Client: The target is the MftR C-terminal domain-containing protein from Streptomyces.

Target sequence: MPGWCPCGAWAAPGWADWTALRRSLDVVIGSYHQDPAEALATTRLIMSTPALCSRQREKQHSWRPLLVRALADRADPPRAGTVALSVKAAAALECLNIALDHWLVSEGESDLVGLLDEAFAALTLP

Starting binder: QAKLSPEERKAYLERIRKGVRKWRKKNPGKKHPFIAYLKTVPAGPPSPNEPPPEFPSDDDAFLA

Consultant: All structures and binding effects discussed here are computed rather than measured.

Client: What does Y12R+H32N do to the starting design?

Consultant: It brings a large predicted loss. Binder Y12, in the first helix, hydrogen-bonds to target R23 and D26. Arginine forms a salt bridge with D26 but puts a positive charge beside R23, probably causing repulsion. In the binder's loop, N32 gives up histidine's hydrogen bond and packing with target W63. The start remains the reference, the design to beat.

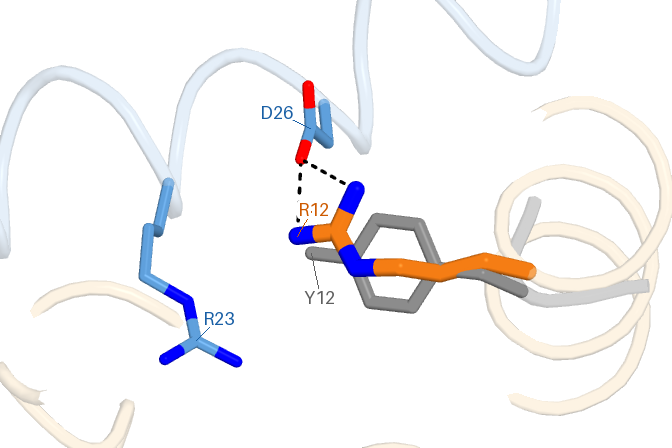
Y12R near target R23 and D26, with the old side chain gray, the new one orange and target residues blue. Only one of the repeated predictions is pictured each time, with dashes for its possible hydrogen bonds; the text goes by what most predictions agree on, which may be fewer bonds.

Client: How about K39E+E50I+F62Y?

Consultant: Predicted binding is sharply reduced, and no reliable pose emerges. Binder K39 lies against target D73, where glutamate would pair like charges, and isoleucine cannot replace E50's salt bridge to target R23. Binder F62 has no steady contact to lose.

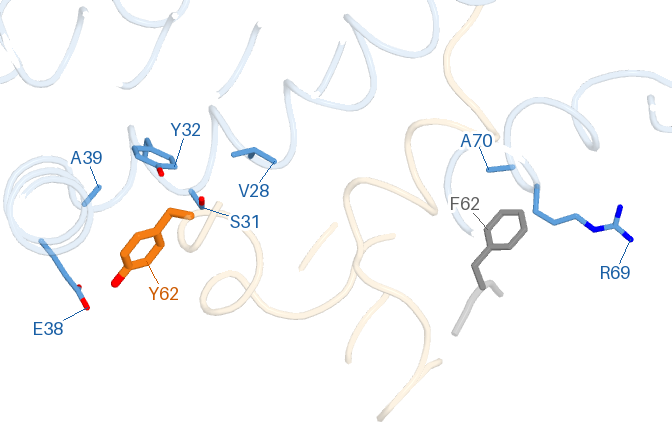
F62Y overlaid on the reference pose, with target residues including Y32, R69 and A70.

Client: And R9E+Y37N+P45L?

Consultant: This design is predicted to bind far more weakly, with its placement uncertain. Reversing binder R9's charge would turn a salt bridge with target D111 into repulsion. The other mutations remove the rings that Y37 rests on target V27 and P45 on target W10.

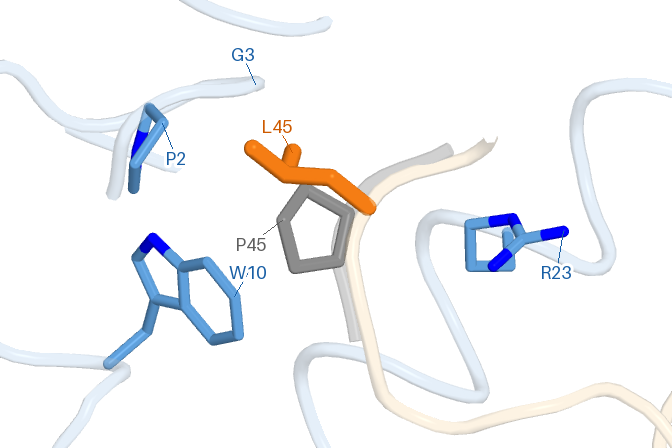
P45L with target P2, G3, W10 and R23.

Client: What happens with L13A+F34Y+G44A?

Consultant: The combination is computed to be highly unfavorable and has no dependable pose. Binder F34, in the second helix, sits among target L25, V27, V28, W63 and L93, nonpolar surroundings that may suit a hydroxyl poorly. A13 has less reach toward target D26, I29 and H33. Binder G44 bonds to target R23 through its backbone, which alanine could also do.

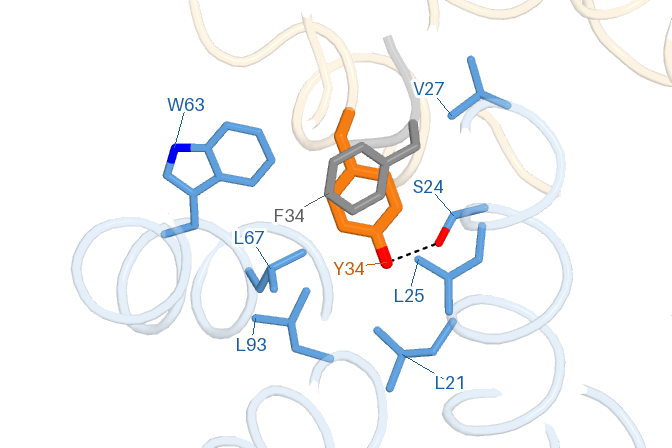
F34Y among target residues including L25, V27, W63 and L93.

Client: What about R17L+P42A+A43K?

Consultant: They are predicted to impair binding severely. Binder L17 still touches target G30 and Q34 but lacks arginine's hydrogen bond to the G30 backbone. In the long loop after the second helix, A42 loses proline's backbone bond to target R23, and K43 leaves target A16. Several first-helix contacts also disappear, so the damage looks widespread.

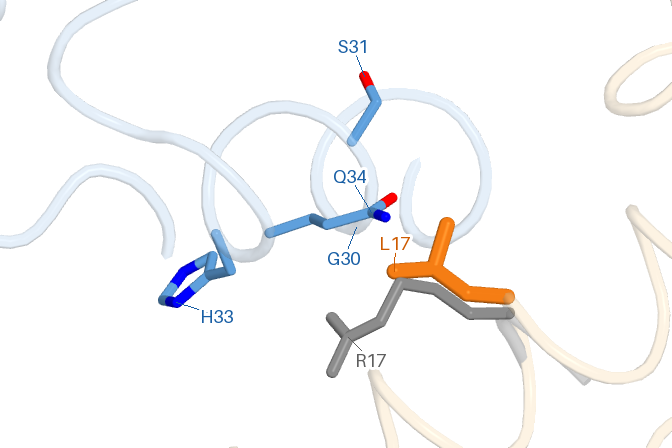
R17L beside target G30, S31, H33 and Q34.

Client: How does L13N+Y37D fare?

Consultant: The predicted loss is large, and the binder finds no clear position. Its L13 covers target I29 and its Y37 covers target V27. Short polar replacements would shield these hydrophobic side chains poorly, and burying aspartate's charge is costly.

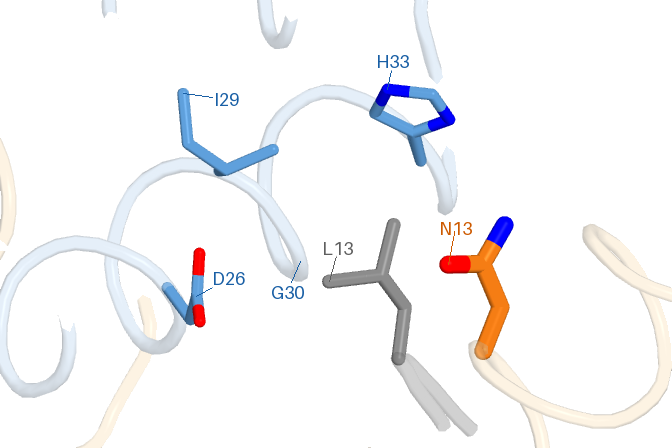
L13N superimposed on the reference pose, near target D26, I29, G30 and H33.

Client: What of Q1Y+K3L, at the binder's N-terminus?

Consultant: Predicted binding falls steeply. The original residues hardly engage the target, whereas Y1 packs against target W10, R22 and D26 and hydrogen-bonds to the latter two. Binder L3 makes no lasting contact. These contacts do not explain the loss, a reminder that added contacts need not mean a better design.

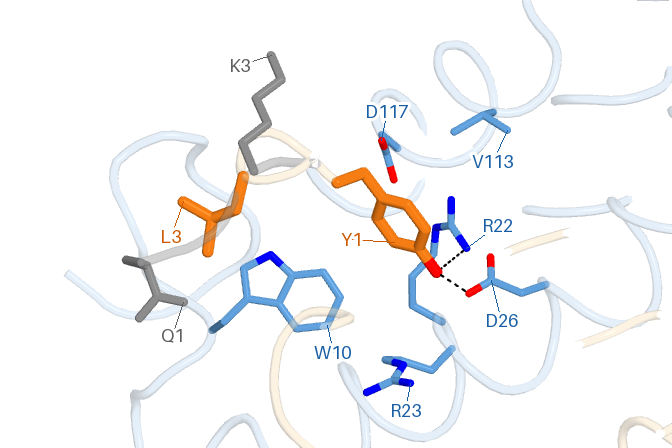
Q1Y+K3L with the old binder laid onto the new pose, near target W10, R22 and D26.

Client: What comes of L38F+A43Q+G44W?

Consultant: Much weaker binding is predicted, without a trustworthy pose. Binder L38 fills a pocket lined by target A20, L21, S24, L67, A70 and L71, where a rigid aromatic ring may not fit. Q43 and W44 also add bulk where the loop runs past target A16 and R23, so the cause is unresolved.

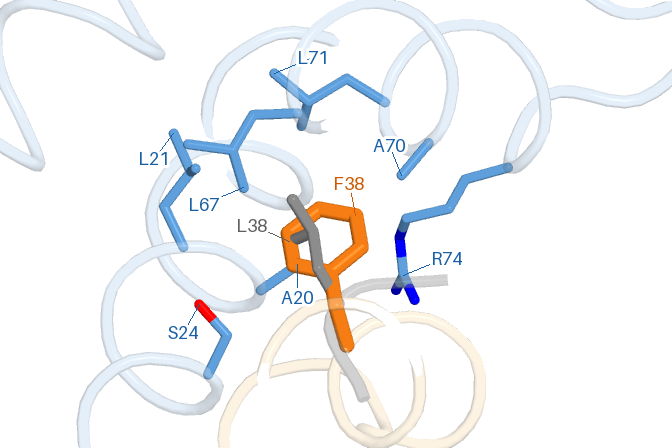
L38F among target A20, L21, S24, L67, A70, L71 and R74.

Client: And Q1W+P46E?

Consultant: The pair is computed to be very unfavorable, leaving the binding mode undefined. Binder Q1 has no stable contact, while P46 rests against target R23. Glutamate might attract that arginine, but it sacrifices proline's ring and rigidity. The bulky terminal tryptophan could equally be responsible.

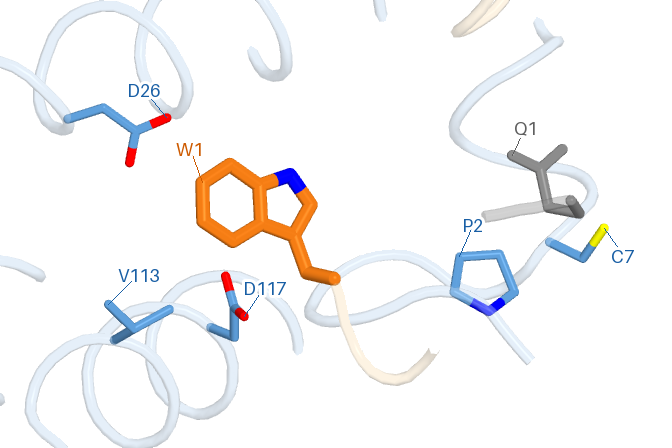
Q1W placed on the reference pose, with target P2, C7, D26, V113 and D117.

Client: What does P45K+E50Y give?

Consultant: A predicted loss. Binder P45's packing on target W10 and E50's salt bridge to target R23 both vanish, and neither replacement finds a steady partner. The backbone bonds from binder P42 and G44 to R23 go too, suggesting that the loop comes loose.

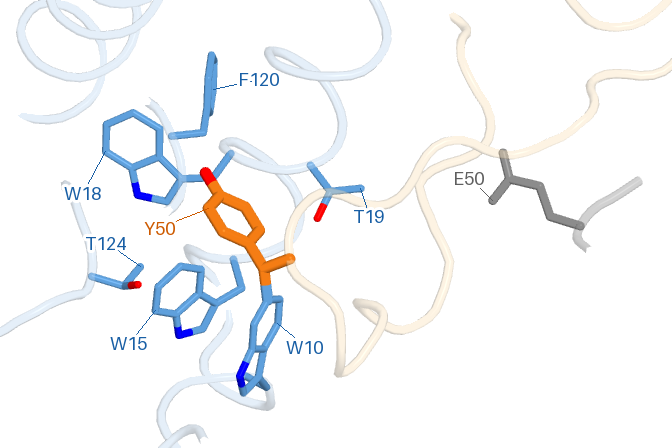
E50Y with the old binder overlaid on the new pose, near target W10, W15, W18 and T19.

Client: How does F34P+L38K turn out?

Consultant: It is predicted to impair binding drastically, and no convincing complex forms. Proline removes the binder's ring from beside target V28, W63 and L93 and may distort the helix. Lysine brings a charge to the pocket between target L21, L67 and L71. Both hydrophobic anchors are probably compromised.

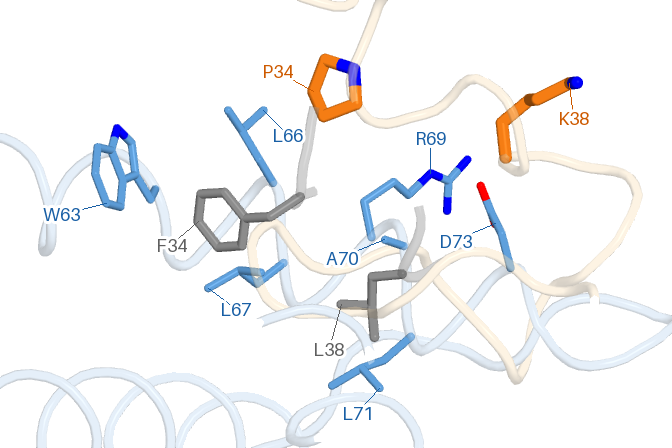
F34P+L38K set onto the reference pose, near target W63, L67, A70 and L71.

Client: What about I35Y+V41D?

Consultant: Predicted binding is greatly reduced, with no settled pose. Binder I35 fits against target W63, L66 and L67, where tyrosine may be too large. Binder V41 touches target A20 and R23, and despite the nearby arginine, aspartate may be hard to accommodate against A20.

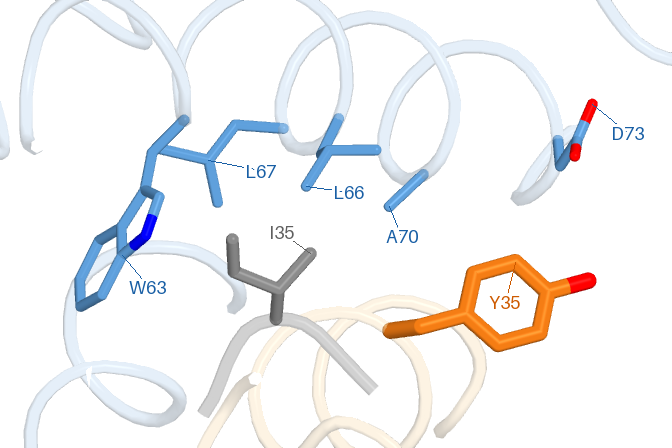
I35Y with target W63, L66, L67, A70 and D73.

Client: And L13F+V41A+F62E?

Consultant: This design is predicted to bind more tightly and becomes the reference. Binder F13 keeps leucine's contacts and adds target G30 and V113. A41 loses valine's contact with target R23 but retains the packing on A20 and the backbone bond to R74. Binder position 62 still has no steady partner, though glutamate may suit an exposed site. No single mutation can take the credit.

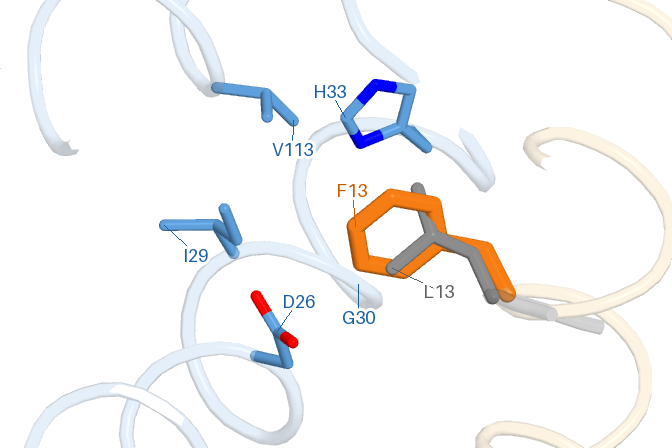
L13F against target D26, I29, G30, H33 and V113.

Client: What does Y12H+P33W+Y37D do to that reference?

Consultant: It causes a large predicted loss and leaves the pose in doubt. Binder H12 may be too short for tyrosine's bonds to target R23 and D26. W33 could crowd target V27, which proline touches, and D37 removes a ring now lying across target R23, S24 and V27.

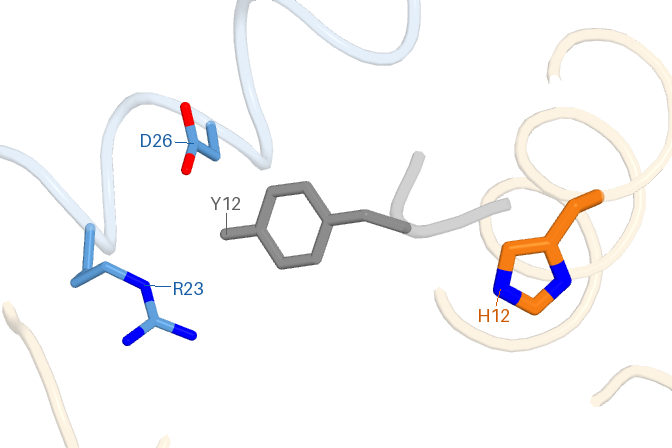
Y12H overlaid on the reference pose, beside target R23 and D26.

Client: How about Q1G+F13L?

Consultant: Predicted binding is improved, and both mutations carry forward. Binder position 1 only grazes the target before and after. The restored L13 touches target I29, G30 and H33, giving up phenylalanine's contacts with D26 and V113, while binder R17 and V20 regain target G30 and V27, respectively. The helix may sit better, though G1 could contribute. Evidently the earlier predicted gain can be kept without F13.

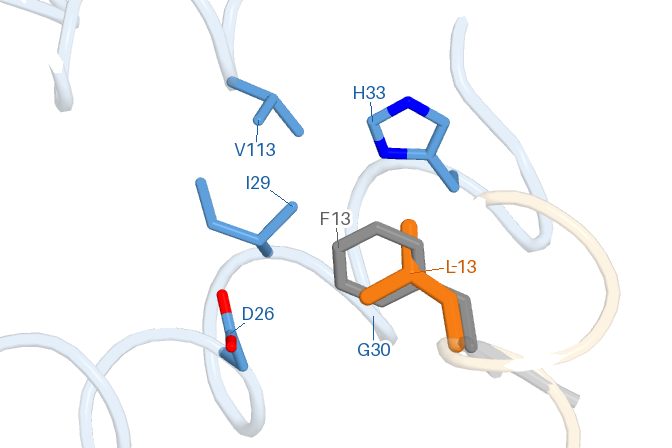
F13L with target D26, I29, G30, H33 and V113.

Client: What happens with A43G+G44P+L63A?

Consultant: They are computed to be strongly unfavorable. Binder G43 keeps a backbone bond to target T19 but loses alanine's packing on A16. P44 loses the backbone bond to target R23, perhaps because proline restricts the loop's shape. Near the binder's C-terminus, A63 no longer reaches target R69.

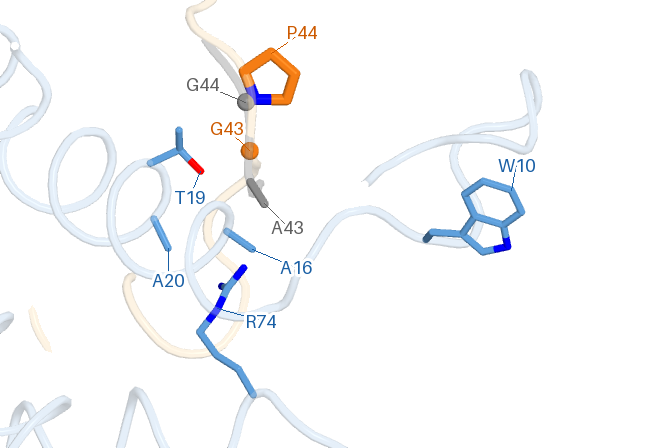
A43G+G44P near target W10, A16, T19, A20 and R74.

Client: And L13Q+L38R+A43S?

Consultant: Far weaker binding is predicted, with no credible placement. Binder Q13 puts a polar group by target I29, and S43 puts one by target A16. My main suspect is R38, which, like lysine earlier, brings charge to the pocket around target L67 and L71, though it is not tested alone.

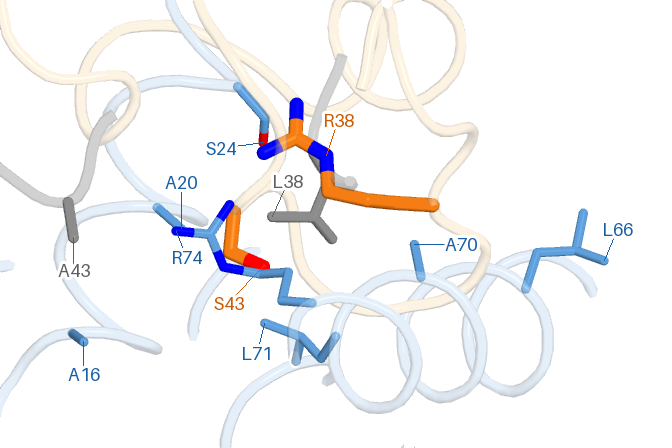
L38R+A43S superimposed on the reference pose, near target A16, A20, A70, L71 and R74.

Client: What is the effect of K39G+A43M?

Consultant: Predicted binding is essentially unchanged, so the reference stays. Binder G39 loses lysine's contact with target D73. M43 still packs on target A16, though the backbone bond to T19 goes. Both positions seem to allow some variation, unless opposing effects cancel.

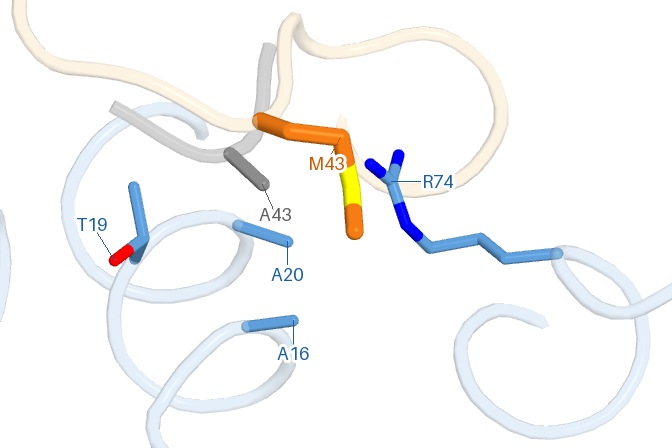
A43M beside target A16, T19, A20 and R74.

Client: What about K3P+G44A?

Consultant: The pair gives a predicted gain and becomes the reference. Binder position 3 makes no steady contact either way, and A44 preserves glycine's backbone bond to target R23. The contacts do not explain the gain, though both mutations could stiffen flexible segments. G44A also appears in an earlier large predicted loss, which now points toward L13A or F34Y, albeit in a different background.

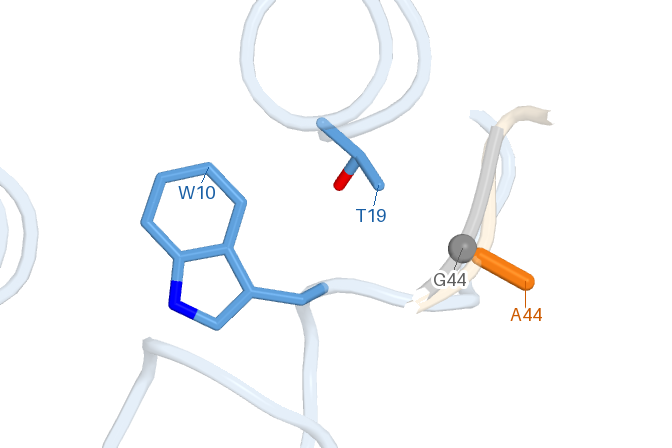
G44A near target W10 and T19.

Client: Which design is best overall?

Consultant: This last one, carrying Q1G+K3P+V41A+G44A+F62E. It is predicted to bind much more tightly than the start, with a confidently modelled interface.

Final binder: GAPLSPEERKAYLERIRKGVRKWRKKNPGKKHPFIAYLKTAPAAPPSPNEPPPEFPSDDDAELA

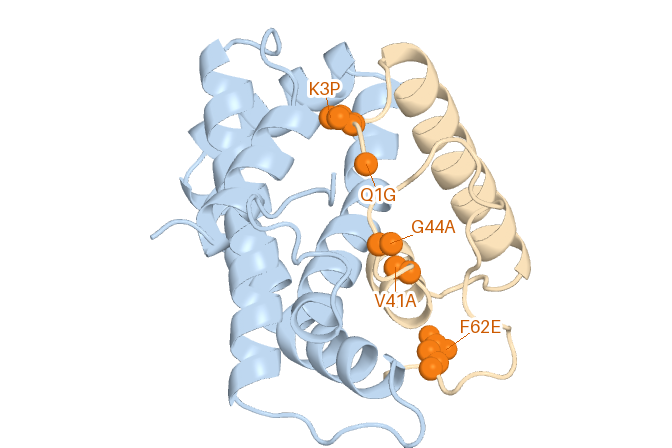
The final complex, with the target pale blue, the binder pale orange and side chains that differ from the start as orange spheres.

Client: So what does this target want from a binder?

Consultant: The predictions favor keeping the second helix's hydrophobic core: binder F34 against target L25, V28, W63 and L93, I35 against W63, L66 and L67, and L38 in the pocket around L21, L67 and L71. Binder P33 and Y37 cover target V27.

In the first helix, they favor leucine or phenylalanine at binder position 13 beside target I29, along with specific polar pairings: binder R9 with target D111, Y12 with R23 and D26, and R17 with the G30 backbone. In the long loop, alanines at binder positions 41 and 44 keep backbone bonds to target R74 and R23, respectively, while binder P46 and E50 also engage R23.

Designs fare poorly in the predictions when they put charge or extra bulk in the core, place like charges together, break the loop's bonds to target R23 or add an aromatic residue at binder position 1. Since mutations always come in groups, these preferences are inferences, but the predicted gains all come from changes around an intact core.